The starting design is a 66-residue minibinder that lays its first strand alongside a strand of its target, a gamma-butyrobetaine hydroxylase-like N-terminal domain-containing protein from Acuticoccus. All structures and outcomes here are computed predictions, so real binding may differ.

Target: MQPIPWPTRLTVNRDHSVLTVDYDDGTRHAVSAELLRVMTPSAERTGHGARQVIGGKRGVTIRSIDPVGRYAVRIGFDDGHDTGLYTFETLHNLGTSPDELFAAYEAELAKVALSRDRPGIAPAPS

Starting binder: TTILFLLPAGSWLVVIEEDGKYTHLYAELDEKDRIIKEILFIIENPKRIEYKMEGNTVHIFYELKN

Computed backbone of the complex, before any changes:
């Protein structure tokens, strides 16, 4: 049985555009601020009976990272969003295949007539 | 630049670097994840600063400018 790797260090780069997560097994993941923002686990994305697709977040930056308990961090962004609580499991999932997740997100944007540059929130296409 | 060190016992150290100013916030948590101890310290414009995580401790090595 393989233990889930434990994060030991989270680093926000100088321009605040990328979160790097180092794990105790030597794994290093890099997750863009935009991917973190549009995959927010907050009610903005996950509430109200249907998952939402969020556009207009090209160039969003991380403003803050605050530990919450022993298993999560709260991440705030320069657009004022600070209600996302990212569990270490969520961070690991985002970092495993970030390009695939982002490509699927871009496809969803096109289906709902949003873009990375066009602000808005729409129910995810079925 | 922000670095968050997550220690095995649940303590953490946040390092925020802006223009050569290194702000450090260390916190220890109790069993209910409440902060029970905090230490804040600032190192300004060191010639050199590095961090080494060993067990439940982060060692900070720095050299000040003359």
């Amino acid at each position: 049985m393989q233990p889930i790797p434990w994060p030991t260090r989270l680093t926000v780069n100088r321009d605040h555009s990328v979160l790097t997560v180092d794990y105790d097994d030597g794994t290093r993941h890099a997750v863009s601020a935009e991917l973190l923002r549009v995959m927010t686990p907050s009610a903005e994305r996950t509430g109200h009976g249907a998952r939402q697709v969020i556009g207009g977040k090209r160039g969003v930056t991380i403003r803050s990272i605050d530990p919450v308990g022993r298993y999560a961090v709260r991440i705030g962004f320069d657009d004022g969003h600070d209600t996302g609580l990212y569990t270490f499991e969520t961070l690991h999932n985002l970092g495993t295949s970030p390009d695939e997740l982002f490509a699927a997100y871009e496809a969803e944007l096109a289906k709902v007539a949003l873009s990375r540059d066009r602000p808005g929130i729409a129910p995810a296409p079925s | 630049t922000t670095i968050l060190f997550l220690l095995p016992a649940g303590s953490w150290l946040v390092v925020i670097e802006e223009d050569g100013k290194y702000t450090h916030l260390y916190a220890e948590l109790d069993e209910k994840d409440r902060i029970i101890k905090e230490i804040l310290f600032i190192i300004e414009n060191p010639k050199r600063i590095e961090y080494k995580m060993e067990g439940n401790t982060v060692h900070i090595f720095y050299e000040l400018k003359n």

The strands run antiparallel, with binder T2, L4 and L6 making backbone hydrogen bonds to target V12, L10 and T8. Binder I3 and F5 lean on target R9, while binder loop residues A9, D30 and D33 engage target R70. Each variant is made from, and compared with, the best design so far, called the template.

## Variant 1: D30Q

Binder loop residue D30 hydrogen-bonds through its backbone to target R70. Does D30Q improve the fit?

Result: No, predicted binding worsens sharply, with no reliable pose. Glutamine keeps the backbone atoms, so aspartate may matter for the loop's shape or its negative charge near the arginine.

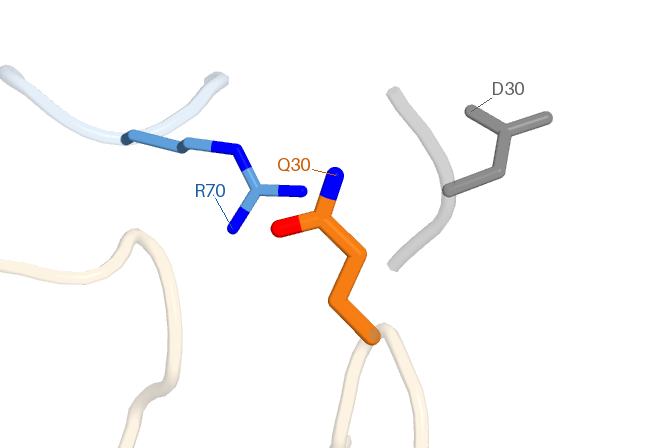
D30Q laid onto the template's pose, with the old side chain gray, the new one orange and target R70 blue. The close-ups each come from a single predicted structure, whose polar contacts are dashed; the text goes by what most predictions agree on, which may be fewer bonds.

## Variant 2: F5E

On the binder's first strand, F5 rests against target R9. Which way does binding move with F5E?

Result: Steeply downward in the prediction, and the binder's placement becomes uncertain. Glutamate could pair with arginine, but charge apparently cannot replace the ring's broad surface.

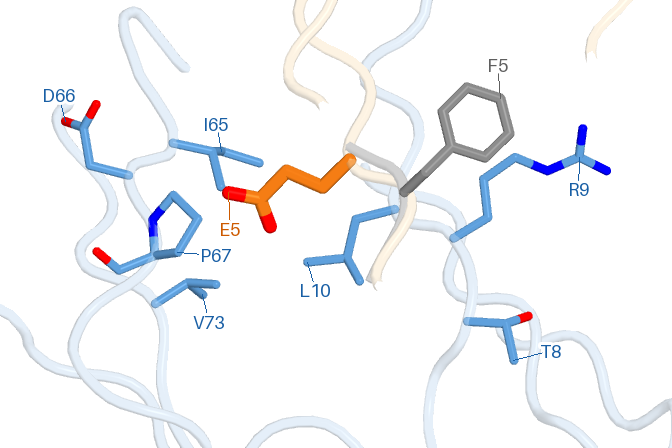
F5E overlaid on the template's pose, with target residues including T8, R9 and L10.

## Variant 3: L6Q

Binder L6, on the first strand, nestles among target P7, T8, L10 and F88. How does L6Q affect the favourability of binding?

Result: It is predicted to plunge, and no dependable complex emerges. A polar amide probably suits this largely nonpolar patch poorly.

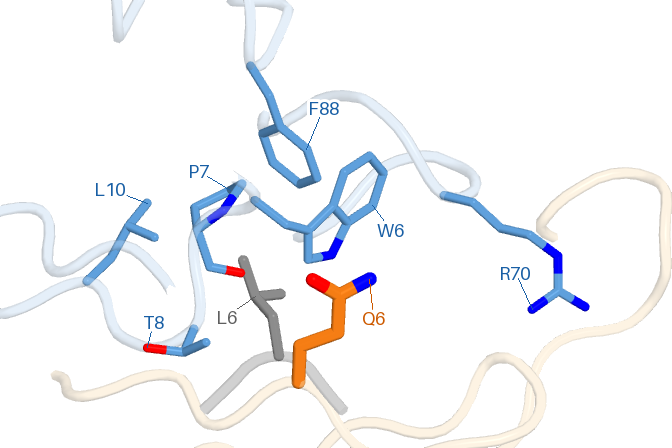
L6Q on the template's pose, with target residues including P7, T8, L10 and F88.

## Variant 4: F5Y

F5Y adds a hydroxyl to the binder ring lying against target R9. Does it improve complementarity?

Result: No, predicted binding is about the same, so the template keeps F5. Tyrosine touches the same arginine, suggesting that the aromatic ring is what counts.

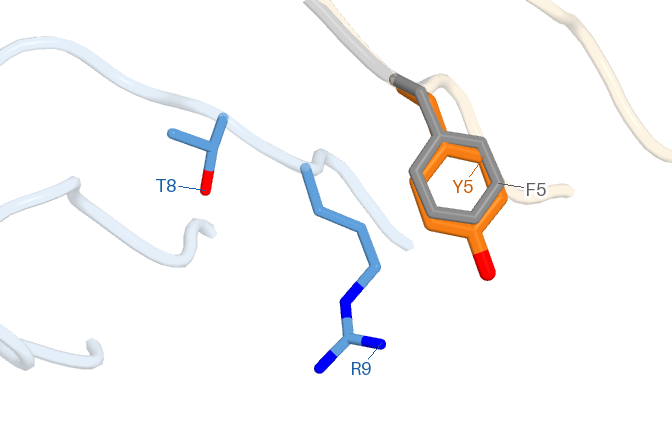
F5Y beside target T8 and R9.

## Variant 5: T2I

Early in the first strand, binder T2 touches target V12 and pairs with its backbone. In which direction does T2I move binding?

Result: Upward, as modelled, and T2I joins the template. Isoleucine keeps those contacts and reaches target H16, while binder L29 now meets target R70. A larger, nonpolar side chain likely covers this surface better while still suiting a strand.

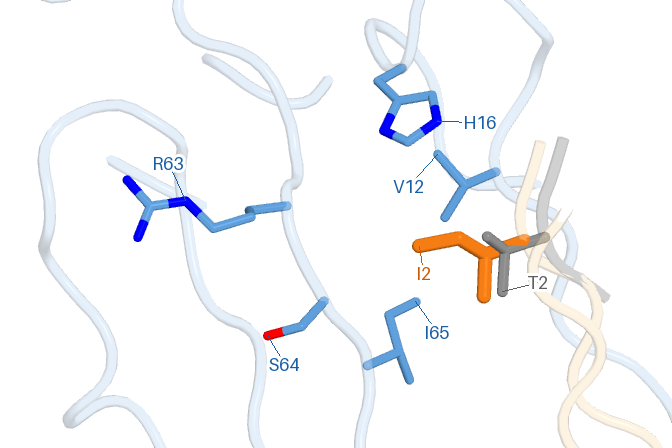
T2I with target V12, H16, R63, S64 and I65.

## Variant 6: M53T

From the binder's fifth strand, M53 reaches target T8. What does M53T do to the favourability of binding?

Result: It is essentially unaffected in the prediction, and M53 stays. Threonine makes no lasting target contact, so the methionine's contribution is probably small.

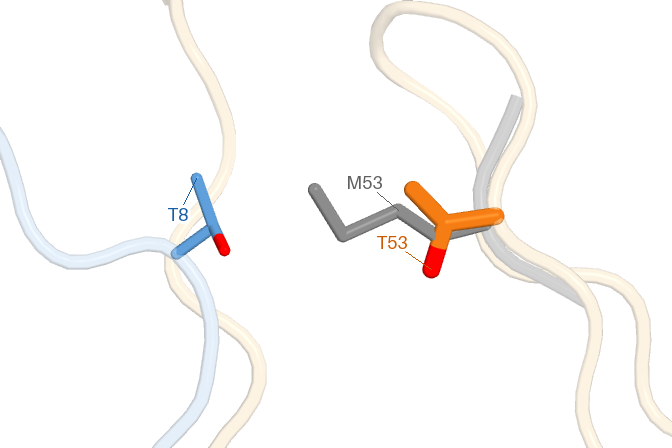
M53T with target T8.

## Variant 7: L6Y

In the current template, binder L6 sits against target P7, T8 and F88. Does L6Y make a better match?

Result: No, modelled binding is far weaker, with no trustworthy pose. Taken with L6Q, this suggests a site that prefers a nonpolar side chain of moderate size.

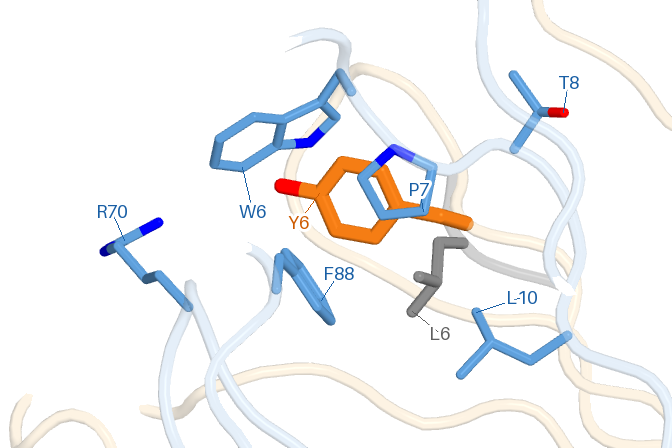
L6Y among target residues including P7, T8 and F88.

## Variant 8: L4F

Midway along the paired strand, binder L4 presses against target L10 and P67. Where does L4F take binding?

Result: Far downward in the prediction, leaving the binding geometry unresolved. Phenylalanine is also hydrophobic, so its bulkier, rigid ring is the likely problem.

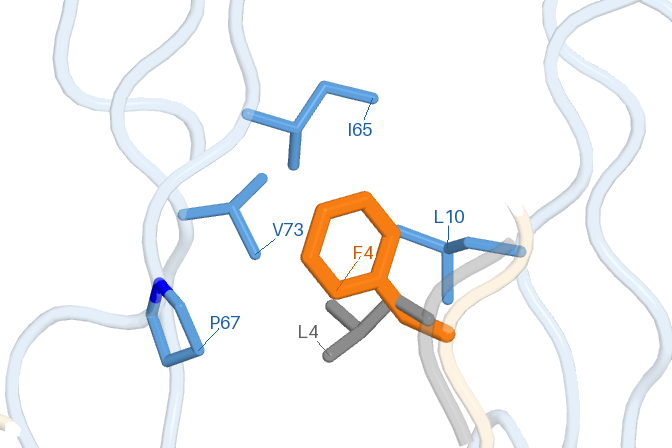
L4F with target L10, I65, P67 and V73.

## Variant 9: W12I

W12, on the binder's second strand, lies against target P67. How does the favourability of binding respond to W12I?

Result: It is predicted to go down. Isoleucine still touches the proline, but binder A9 and L29 lose their contacts with target R70. The large tryptophan may help position those parts of the binder.

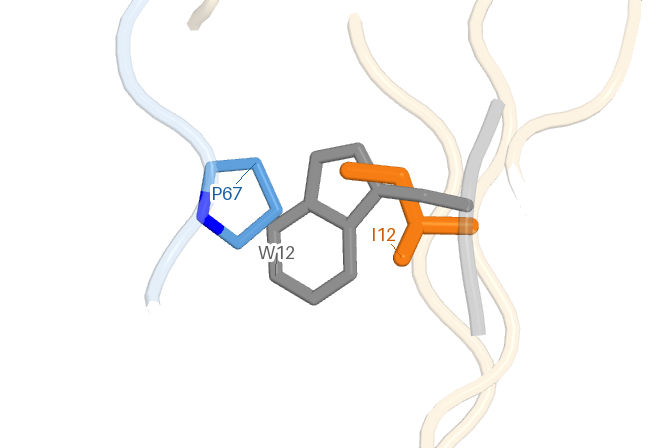
W12I beside target P67.

## Variant 10: L4Q

L4Q puts an amide where the binder's leucine meets target L10 and P67. Does it improve the interface?

Result: No, computed binding worsens greatly, and the binder cannot be placed reliably. Burying a polar group between these nonpolar residues is probably costly.

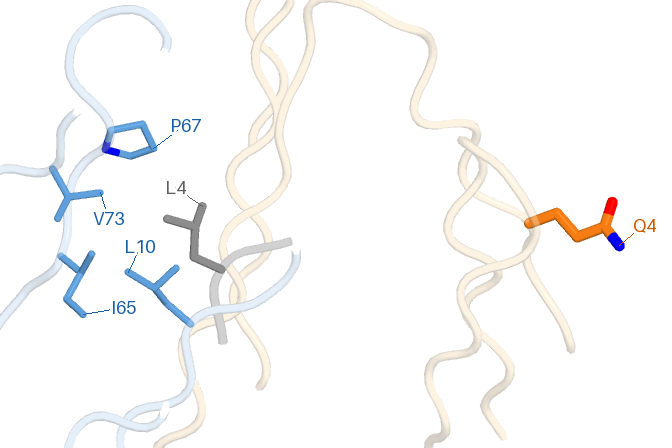
L4Q overlaid on the template's pose, with target L10, I65, P67 and V73.

## Variant 11: F5T

F5T trades the binder ring against target R9 for a small, strand-friendly side chain. Which way does binding go?

Result: Sharply downward, as predicted, without a convincing pose. Since tyrosine is tolerated and glutamate is not, an aromatic face against the arginine seems to be the requirement.

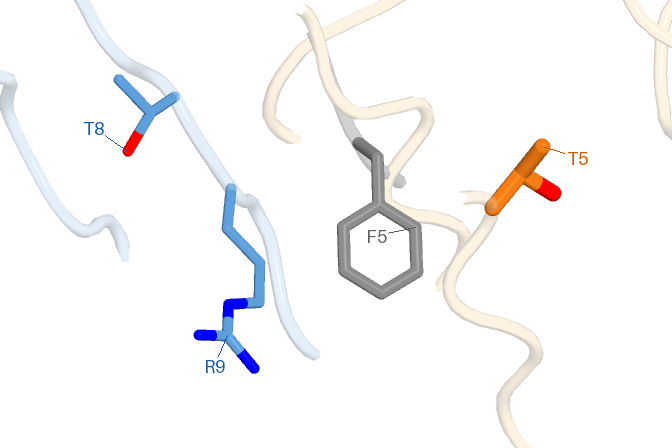
F5T on the template's pose, beside target T8 and R9.

## Variant 12: I2S

Binder I2 contacts target V12 and H16. How does I2S change the favourability of binding?

Result: It falls in the prediction, and the pose becomes uncertain. Isoleucine outranks both threonine and serine here, which points to a benefit from nonpolar bulk.

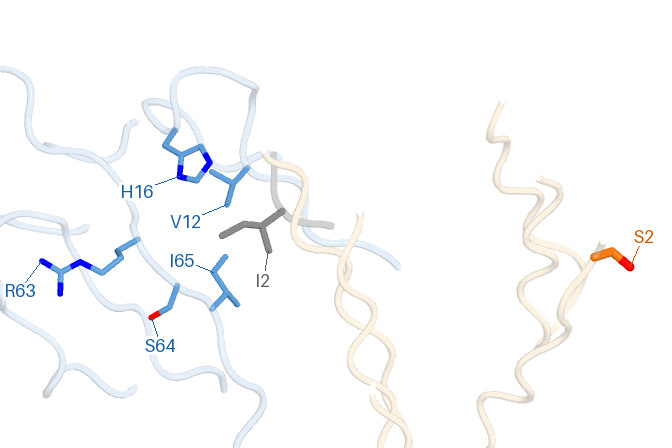
I2S on the template's pose, with target residues including V12 and H16.

## Variant 13: L4A

L4A trims the binder side chain touching target L10 and P67 to a methyl group. Does it improve complementarity?

Result: No, binding is expected to be far worse, with no well-defined complex. Alanine probably leaves a gap. Larger, polar and smaller replacements all fare badly, suggesting that both leucine's shape and its hydrophobicity matter.

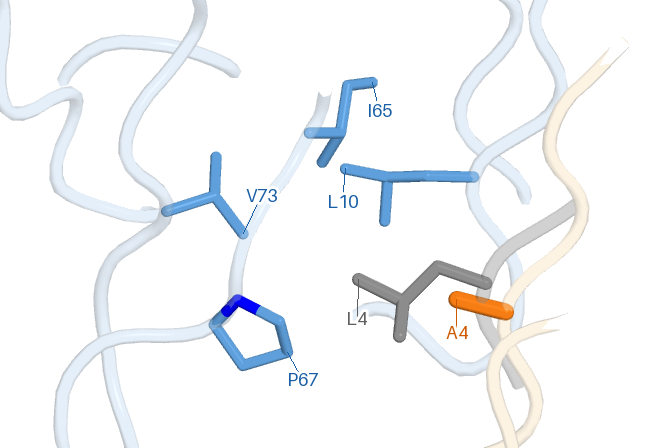
L4A laid onto the template's pose, with target L10, I65, P67 and V73.

## Variant 14: T1M

In the template, the binder's first residue, T1, hydrogen-bonds through its backbone to target H16. In which direction does T1M shift binding?

Result: Strongly upward in the prediction, and T1M is carried forward. Methionine retains the hydrogen bond and adds contact with target R14. Its long, flexible chain plausibly reaches arginine surface that threonine cannot.

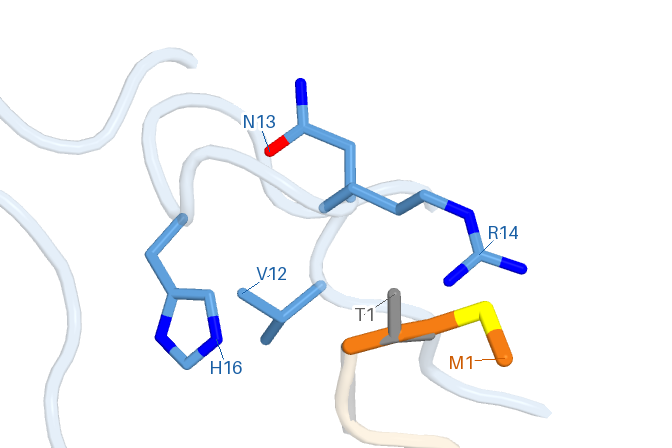
T1M with target V12, N13, R14 and H16.

## Variant 15: A9N

Binder A9, in the loop after the first strand, makes a backbone hydrogen bond to target R70. How is the favourability of binding affected by A9N?

Result: It is computed to drop steeply, with no credible pose. The loop may not accommodate a larger side chain, though the contacts do not establish the cause.

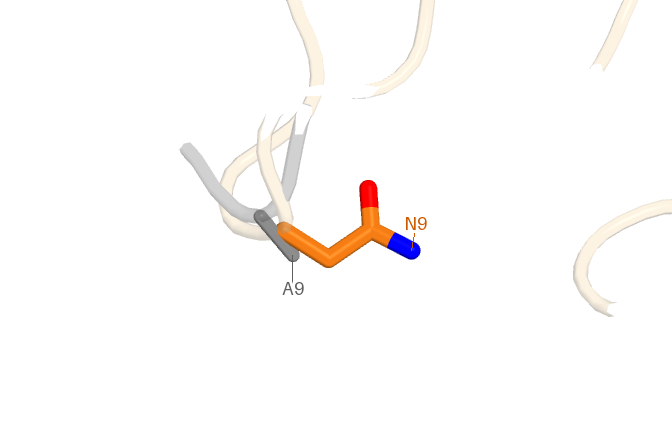
A9N, with no target residue close enough to draw.

## Variant 16: V14R

V14, on the binder's second strand, has no consistent contact with the target. Does V14R improve complementarity?

Result: Yes, predicted binding improves, and the mutation enters the template. The binder's new R14 forms a salt bridge with target D66, likely because arginine supplies the reach and positive charge that valine lacks.

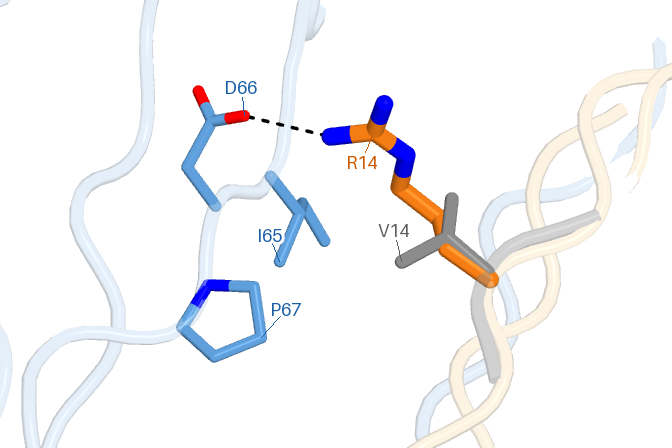
Binder V14R with target I65, D66 and P67.

## Variant 17: T23I

T23, on the binder's third strand, makes no persistent target contact. Which way does binding move with T23I?

Result: Far downward in the prediction, with the binder's position left in doubt. The interface contacts do not explain this; an effect on the binder's own fold is possible.

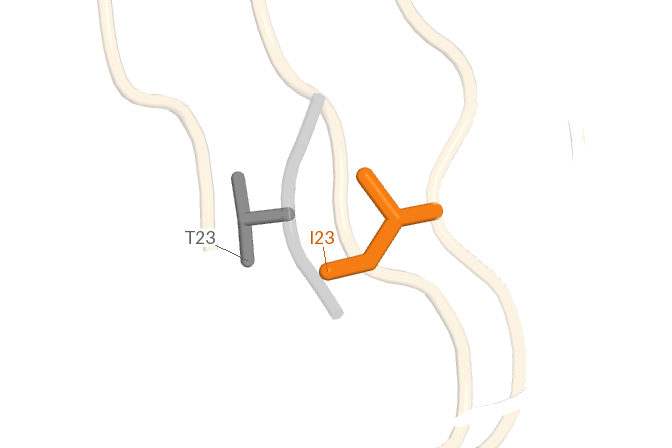
T23I on the template's pose, with no target residue near enough to show.

## What this target wants

The best design carries T1M+T2I+V14R. It is predicted to bind far better than the start, and its interface is modelled with confidence.

Final binder: MIILFLLPAGSWLRVIEEDGKYTHLYAELDEKDRIIKEILFIIENPKRIEYKMEGNTVHIFYELKN

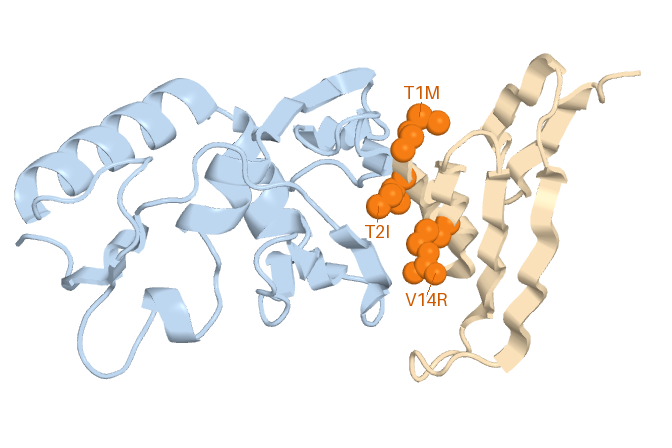
The final complex, with the target pale blue, the binder pale orange and the side chains changed by T1M+T2I+V14R as orange spheres.

The predictions favour a binder strand paired with target residues T8 to V12. Along it, they prefer a long methionine at position 1 against target R14, a branched hydrophobe at 2 against target V12 and H16, leucines at 4 and 6 on the nonpolar patches, and an aromatic ring at 5 against target R9.

Beyond that strand, they favour tryptophan at binder position 12 against target P67, arginine at 14 opposite target D66, and keeping binder A9 and D30 around target R70. Binder position 53 appears more forgiving.

In the binder, they argue against serine at 2, polar or differently sized replacements at 4 and 6, and losing the rings at 5 and 12. They also disfavour isoleucine at 23, a reminder that a residue need not touch the target to matter.